Designing a minibinder for a DUF4180 domain-containing protein

How does a binder cover a surface where oily and polar groups sit side by side? This site on a DUF4180 domain-containing protein from Hyphomicrobiales is mostly helical, with a tryptophan, an isoleucine and a tyrosine among serines, asparagines and charged residues. Burying nonpolar surface is generally favorable, but any polar group cut off from water needs a new partner.

The target sequence: MTQIVEIGKSRILRFSQDGAALRTPAEANDFISEAWSSEADFLAIPLERLGPDFLKLSSGVAGEVFQKFVNYGLGCAIIGDITQALEGSGALRDFVRETNKGRSIWFVADFAELDVRLGTSRFQSQQG

The starting design, an 87-residue minibinder: SESARILAEVREELEAAGGKIKNKKELRELMKKLVEVQKVVGSTDRVQELLDEFFDAMMSKKKKPDFKKGSEVMLEIVAALEEIAAQ

A model of the two together, with the target as the first chain:
Amino acid sequence: MTQIVEIGKSRILRFSQDGAALRTPAEANDFISEAWSSEADFLAIPLERLGPDFLKLSSGVAGEVFQKFVNYGLGCAIIGDITQALEGSGALRDFVRETNKGRSIWFVADFAELDVRLGTSRFQSQQG
Amino acid sequence: SESARILAEVREELEAAGGKIKNKKELRELMKKLVEVQKVVGSTDRVQELLDEFFDAMMSKKKKPDFKKGSEVMLEIVAALEEIAAQ
């Protein structure tokens, strides 16, 4: 069940583990339409919603999806344990480390970590 | 079906407005209904293309929201979902 949570200056749409998969950049539109209709400026997407190629950097999926979110002024956190994926790819380790330094896109282990980041974050929602 | 009823309702509201909706809140309420229908009937490449057009009209950081275009595209989304629901 999706829910709206407000933390700091952000209005977060927390997606449930169940629902449509995020396998392609086109499917990001389903998440964006929910965010827009709910007035959310930040998406919390559980790892369970991701397609099998999302964390394979050679697929290009993560980069295109995140860029699409950023283009529309949306922040996004992927929620879950990606240790196994990180062990398998140095490129992914570098990507996650650099992405987590930013203000818009994060990989976090759980919602508690997300809450801390948003409570101390300088994330700026984009004004239309 | 319930999906068909919701789609007819959204179409009726957009048509009654005659392209004069200038309130994001009203379009958001209509989009909520379309999101619920899409969860039930699914989507197609056509629906995804139309959503891209809608976001460009309503969410682009490069320009003001284009309510007329957004409403027109939303009617096209209704039509695309009606086609899916009829299958």

All structures and outcomes here are computed predictions, and none comes from a laboratory measurement. The binder meets the target mainly through its helices 2 and 3. Each candidate carries one mutation and is compared with the parent, the best design up to that point.

What does K32T do in binder helix 2, where the lysine rests against the target's S37? The candidate ranks lower, and the lysine stays. The threonine forms a hydrogen bond to S37, but the binder's M31 loses contact with that serine. Threonine branches close to the backbone and tends to suit helices poorly, which may outweigh the new bond.

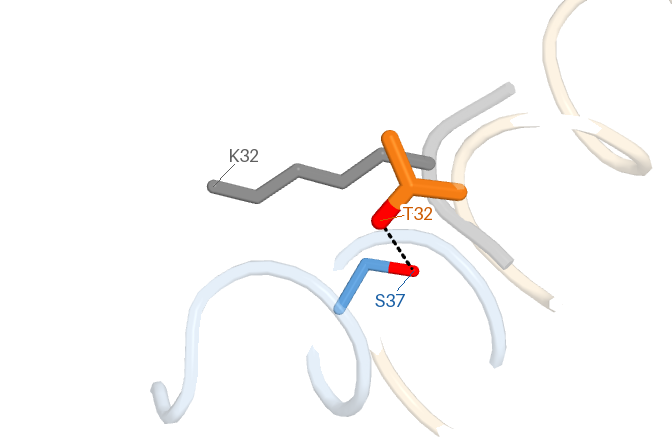
K32T beside target S37, with the old side chain in gray, the new one in orange and the target in blue. Here and below, any dashes link polar atoms that lie close in one sampled model; the text goes by what most predictions agree on, which may be fewer bonds.

How does M59H fare in helix 3, replacing a methionine that touches the target's I32, W36 and Y72? Its predicted effect is negative. The histidine lies against Y72, hydrogen-bonds to its backbone and reaches target Q127, but gives up I32 and W36. Among other shifts, binder K61 loses its hydrogen bond to the backbone of target V70. A polar ring probably covers this nonpolar patch less well.

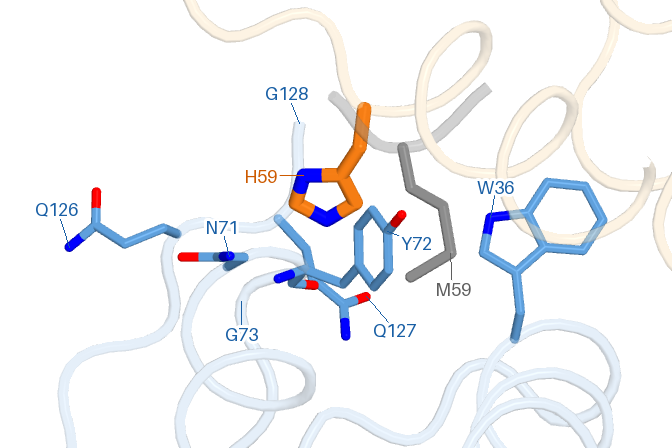
M59H with nearby target residues, including W36, Y72 and Q127.

What follows from F55H, at a helix 3 phenylalanine that contacts the target's N29, I32, S33 and Y72? This candidate ranks far lower. It cannot be placed reliably on the target, so its contacts are unknown. Histidine keeps a flat ring but is smaller and more polar, suggesting that a ring alone is not enough here.

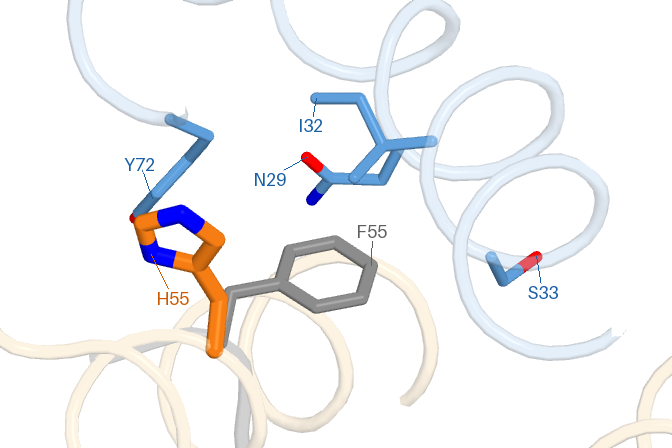
F55H laid onto the parent's pose, among target N29, I32, S33 and Y72.

And F55D, which puts an acid in place of the same phenylalanine? The predicted effect is strongly negative, with no dependable model of the complex, and F55 is retained. Aspartate would remove most of the nonpolar surface and bring a charge near target I32, where shedding its water is likely to be costly.

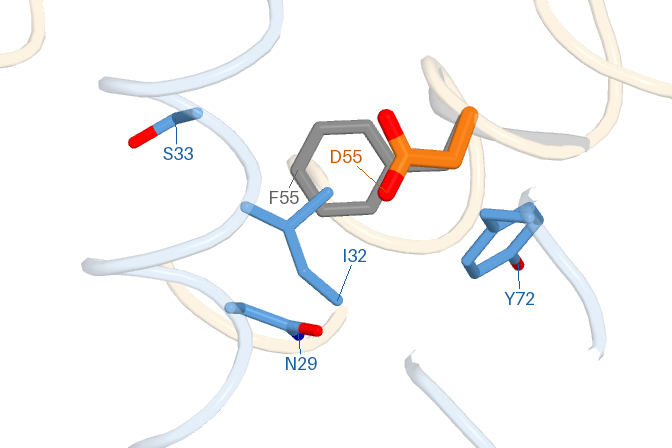
F55D superimposed on the parent's pose, with target N29, I32, S33 and Y72.

Where does M58V land, given that this helix 3 methionine leans on the target's W36? It ranks higher and becomes the parent. The valine still touches W36, and binder K24 now reaches the tryptophan too. A compact side chain may let the binder settle around the ring while giving up less freedom of movement than methionine does.

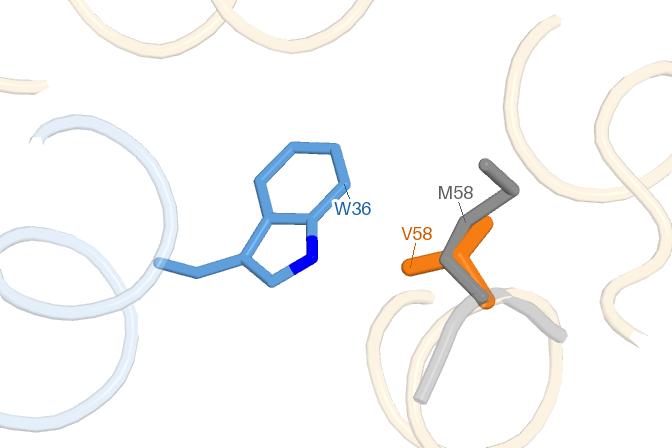
M58V next to target W36.

What happens with M31F, in helix 2, where the methionine meets the target's W36 and S37? The predicted effect is positive, and F31 is carried forward with V58. The phenylalanine keeps W36 and contacts target S33 in place of S37. Its broad, rigid, nonpolar face plausibly fits better beside the tryptophan.

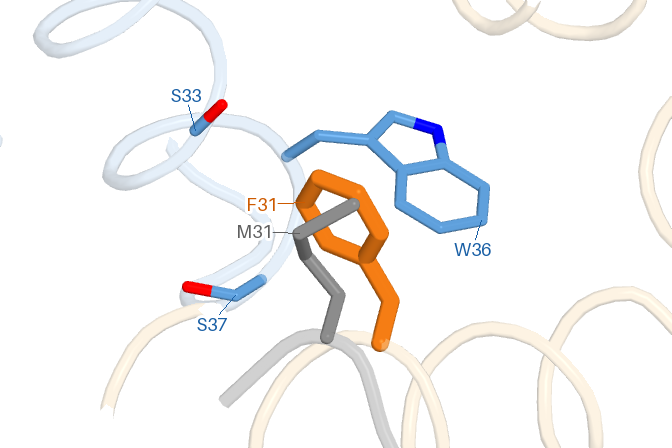
M31F with target S33, W36 and S37.

How does F31Q compare, exchanging that ring against target S33 and W36 for an amide? It ranks far below the parent, and the prediction offers no trustworthy arrangement to inspect. Glutamine is close in size to the earlier methionine, so polarity is the likelier cause: its amide may be buried without suitable partners.

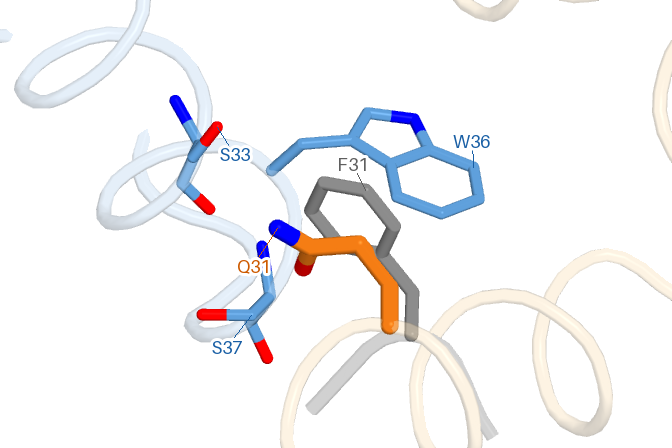
F31Q laid onto the parent's pose, near target S33, W36 and S37.

What comes of Q48Y, at a helix 3 glutamine that makes a hydrogen bond to target D30 and a backbone hydrogen bond with target N29? The candidate ranks higher, so Y48 joins F31 and V58 in the parent. Tyrosine keeps both bonds and also lies along the target's A26, E27, N29 and D30. The gain probably comes from covering more of that helix while still satisfying its polar groups.

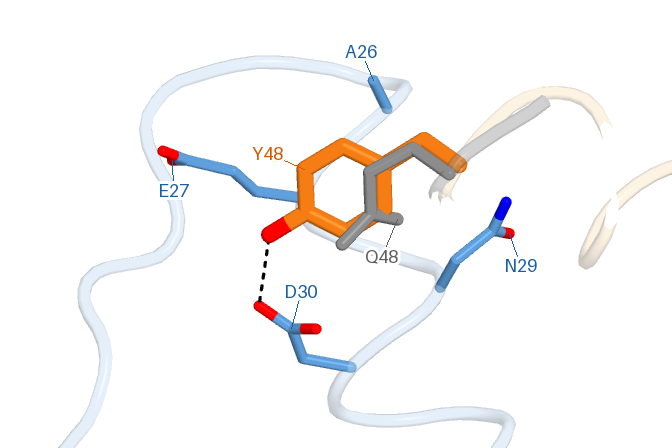
Q48Y alongside target A26, E27, N29 and D30.

What about F31Y, which adds a hydroxyl to the binder ring touching target S33 and W36? Here the predicted effect is negative, and F31 remains. The tyrosine keeps both contacts, hydrogen-bonds to S33 and reaches target S37. Those additions do not explain the drop, but taking the hydroxyl out of water may cost more than its bond repays.

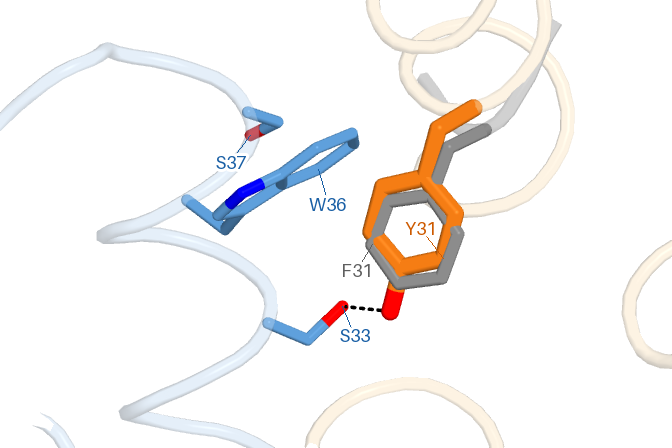
F31Y with target S33, W36 and S37.

How does the design respond to L51Y, where the helix 3 leucine sits against the target's N29? It ranks lower. The tyrosine touches both N29 and target S33, while binder Q38 loses its hydrogen bond to target D30. The larger side chain may crowd its neighbors.

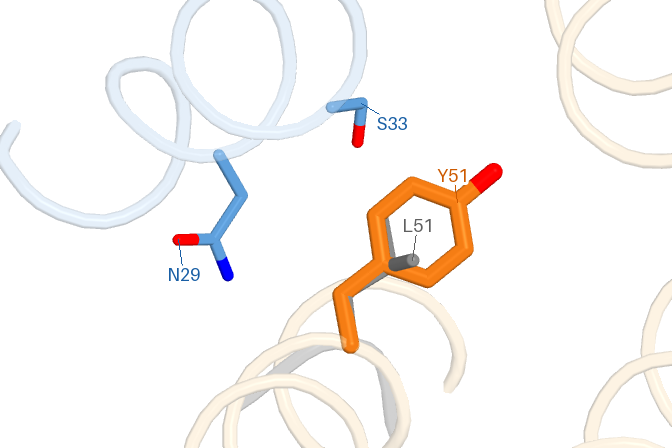
L51Y beside target N29 and S33.

And if L51F replaces that leucine beside target N29 with a ring lacking the hydroxyl? The predicted effect is again negative, so the leucine is kept. Phenylalanine touches N29 just as leucine does, and the contacts offer no explanation. Taken together, the two mutations suggest that aromatic bulk fits poorly here.

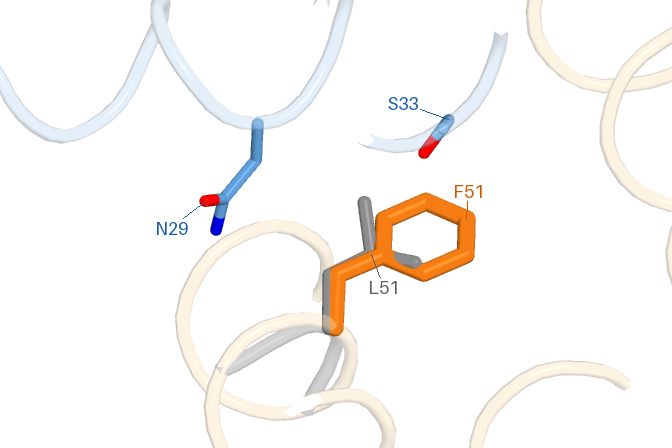
L51F beside target N29 and S33.

What is the effect of F55L, which takes away the binder ring lying among target N29, I32, S33 and Y72? The candidate ranks about level with the parent, which keeps F55. Leucine holds all of these except S33, while binder L27 slips off target W36 and binder Y48 no longer rests against N29. Set beside histidine and aspartate, it suggests that nonpolar character matters more than aromaticity at this position.

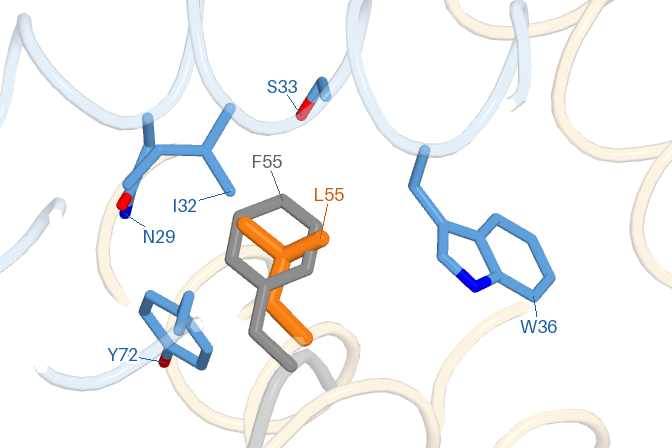
F55L among target N29, I32, S33, W36 and Y72.

How does the same exchange play out in helix 2, with F31L at the ring contacting target S33 and W36? The predicted effect is roughly neutral, and F31 stays. Leucine keeps both contacts and adds target S37. Binder V35 gains contact with target E34, but binder R28 loses its salt bridge to target E39. A sizable hydrocarbon side chain seems to be what suits position 31, with or without a ring.

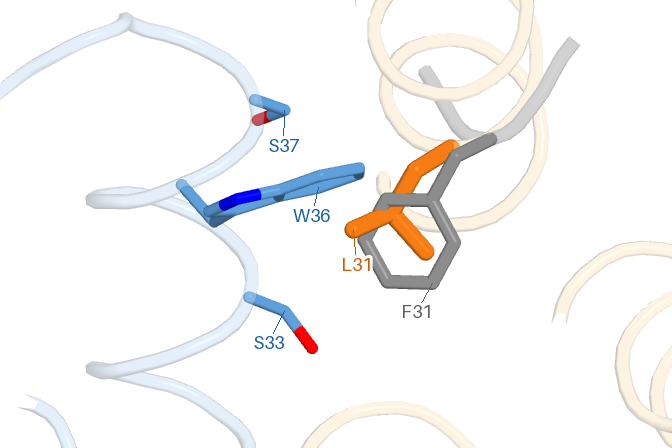
F31L with target S33, W36 and S37.

Where does M59L rank, when the parent's methionine now touches target I32, W36, Y72 and L74? It comes out about even and is not carried forward. Leucine reaches only W36 and Y72, and binder L27 and R28 lose contact with target W36 and S37, respectively. Given the histidine result, staying nonpolar may count for more than reaching every neighbor.

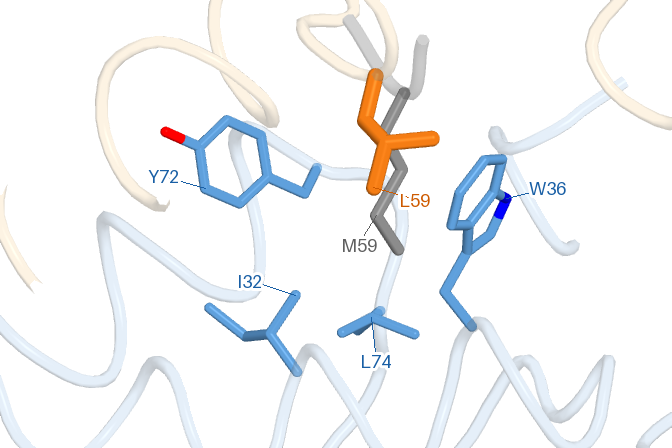
M59L among target I32, W36, Y72 and L74.

What does K32Y bring to the helix 2 lysine's place against target S37? The ranking hardly moves, and the parent is unchanged. Tyrosine touches the same serine, so the positive charge appears dispensable. This fits the idea that threonine's drawback is its short, branched shape.

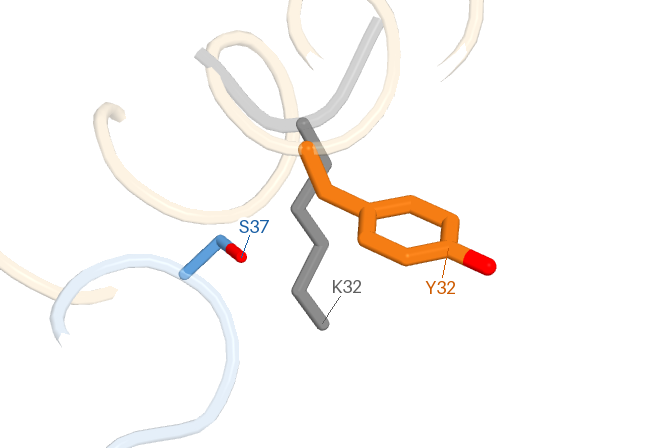
K32Y next to target S37.

How does Q38F turn out, at a helix 2 glutamine that hydrogen-bonds to the target's D30? Its predicted effect is close to neutral, and Q38 is retained. The phenylalanine cannot make that bond and rests against target S33 instead. The new contact may offset the lost one, or the bond may contribute little.

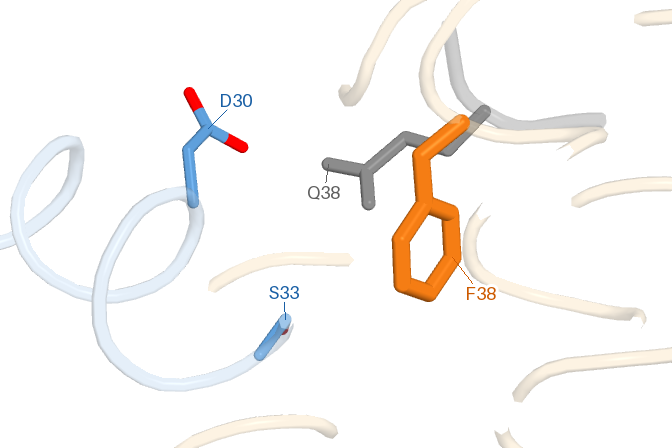
Q38F with target D30 and S33.

The best design overall combines M31F, Q48Y and M58V. It ranks far higher than the start, and its interface is predicted with confidence.

Its sequence: SESARILAEVREELEAAGGKIKNKKELRELFKKLVEVQKVVGSTDRVYELLDEFFDAVMSKKKKPDFKKGSEVMLEIVAALEEIAAQ

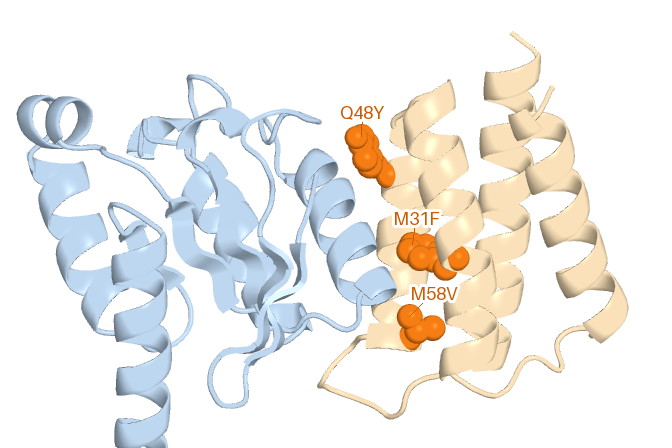
The whole final complex, with the target in pale blue, the binder in pale orange and the side chains changed by M31F, Q48Y and M58V as orange spheres.

What, then, does this target want from a binder? The predictions favor nonpolar cover over its W36, I32 and Y72. Binder positions 31 and 55 are the most sensitive of those varied, and each does about equally well with phenylalanine or leucine. Valine is favored over methionine at 58, and either methionine or leucine serves at 59. Toward the target's N29 and D30, the preference is for tyrosine at binder position 48, combining broad contact with hydrogen bonding, and for leucine at 51.

Around this core, the model shows salt bridges from binder R28, K39 and D52 to target E39, E34 and K68, respectively, though no candidate tests them. Binder position 32 accepts lysine or tyrosine, and 38 accepts glutamine or phenylalanine. The predictions disfavor polar side chains at 31, 55 and 59, aromatic rings at 51 and threonine at 32. An extra hydrogen bond is a poor guide on its own, since K32T, M59H and F31Y each form one and still rank lower.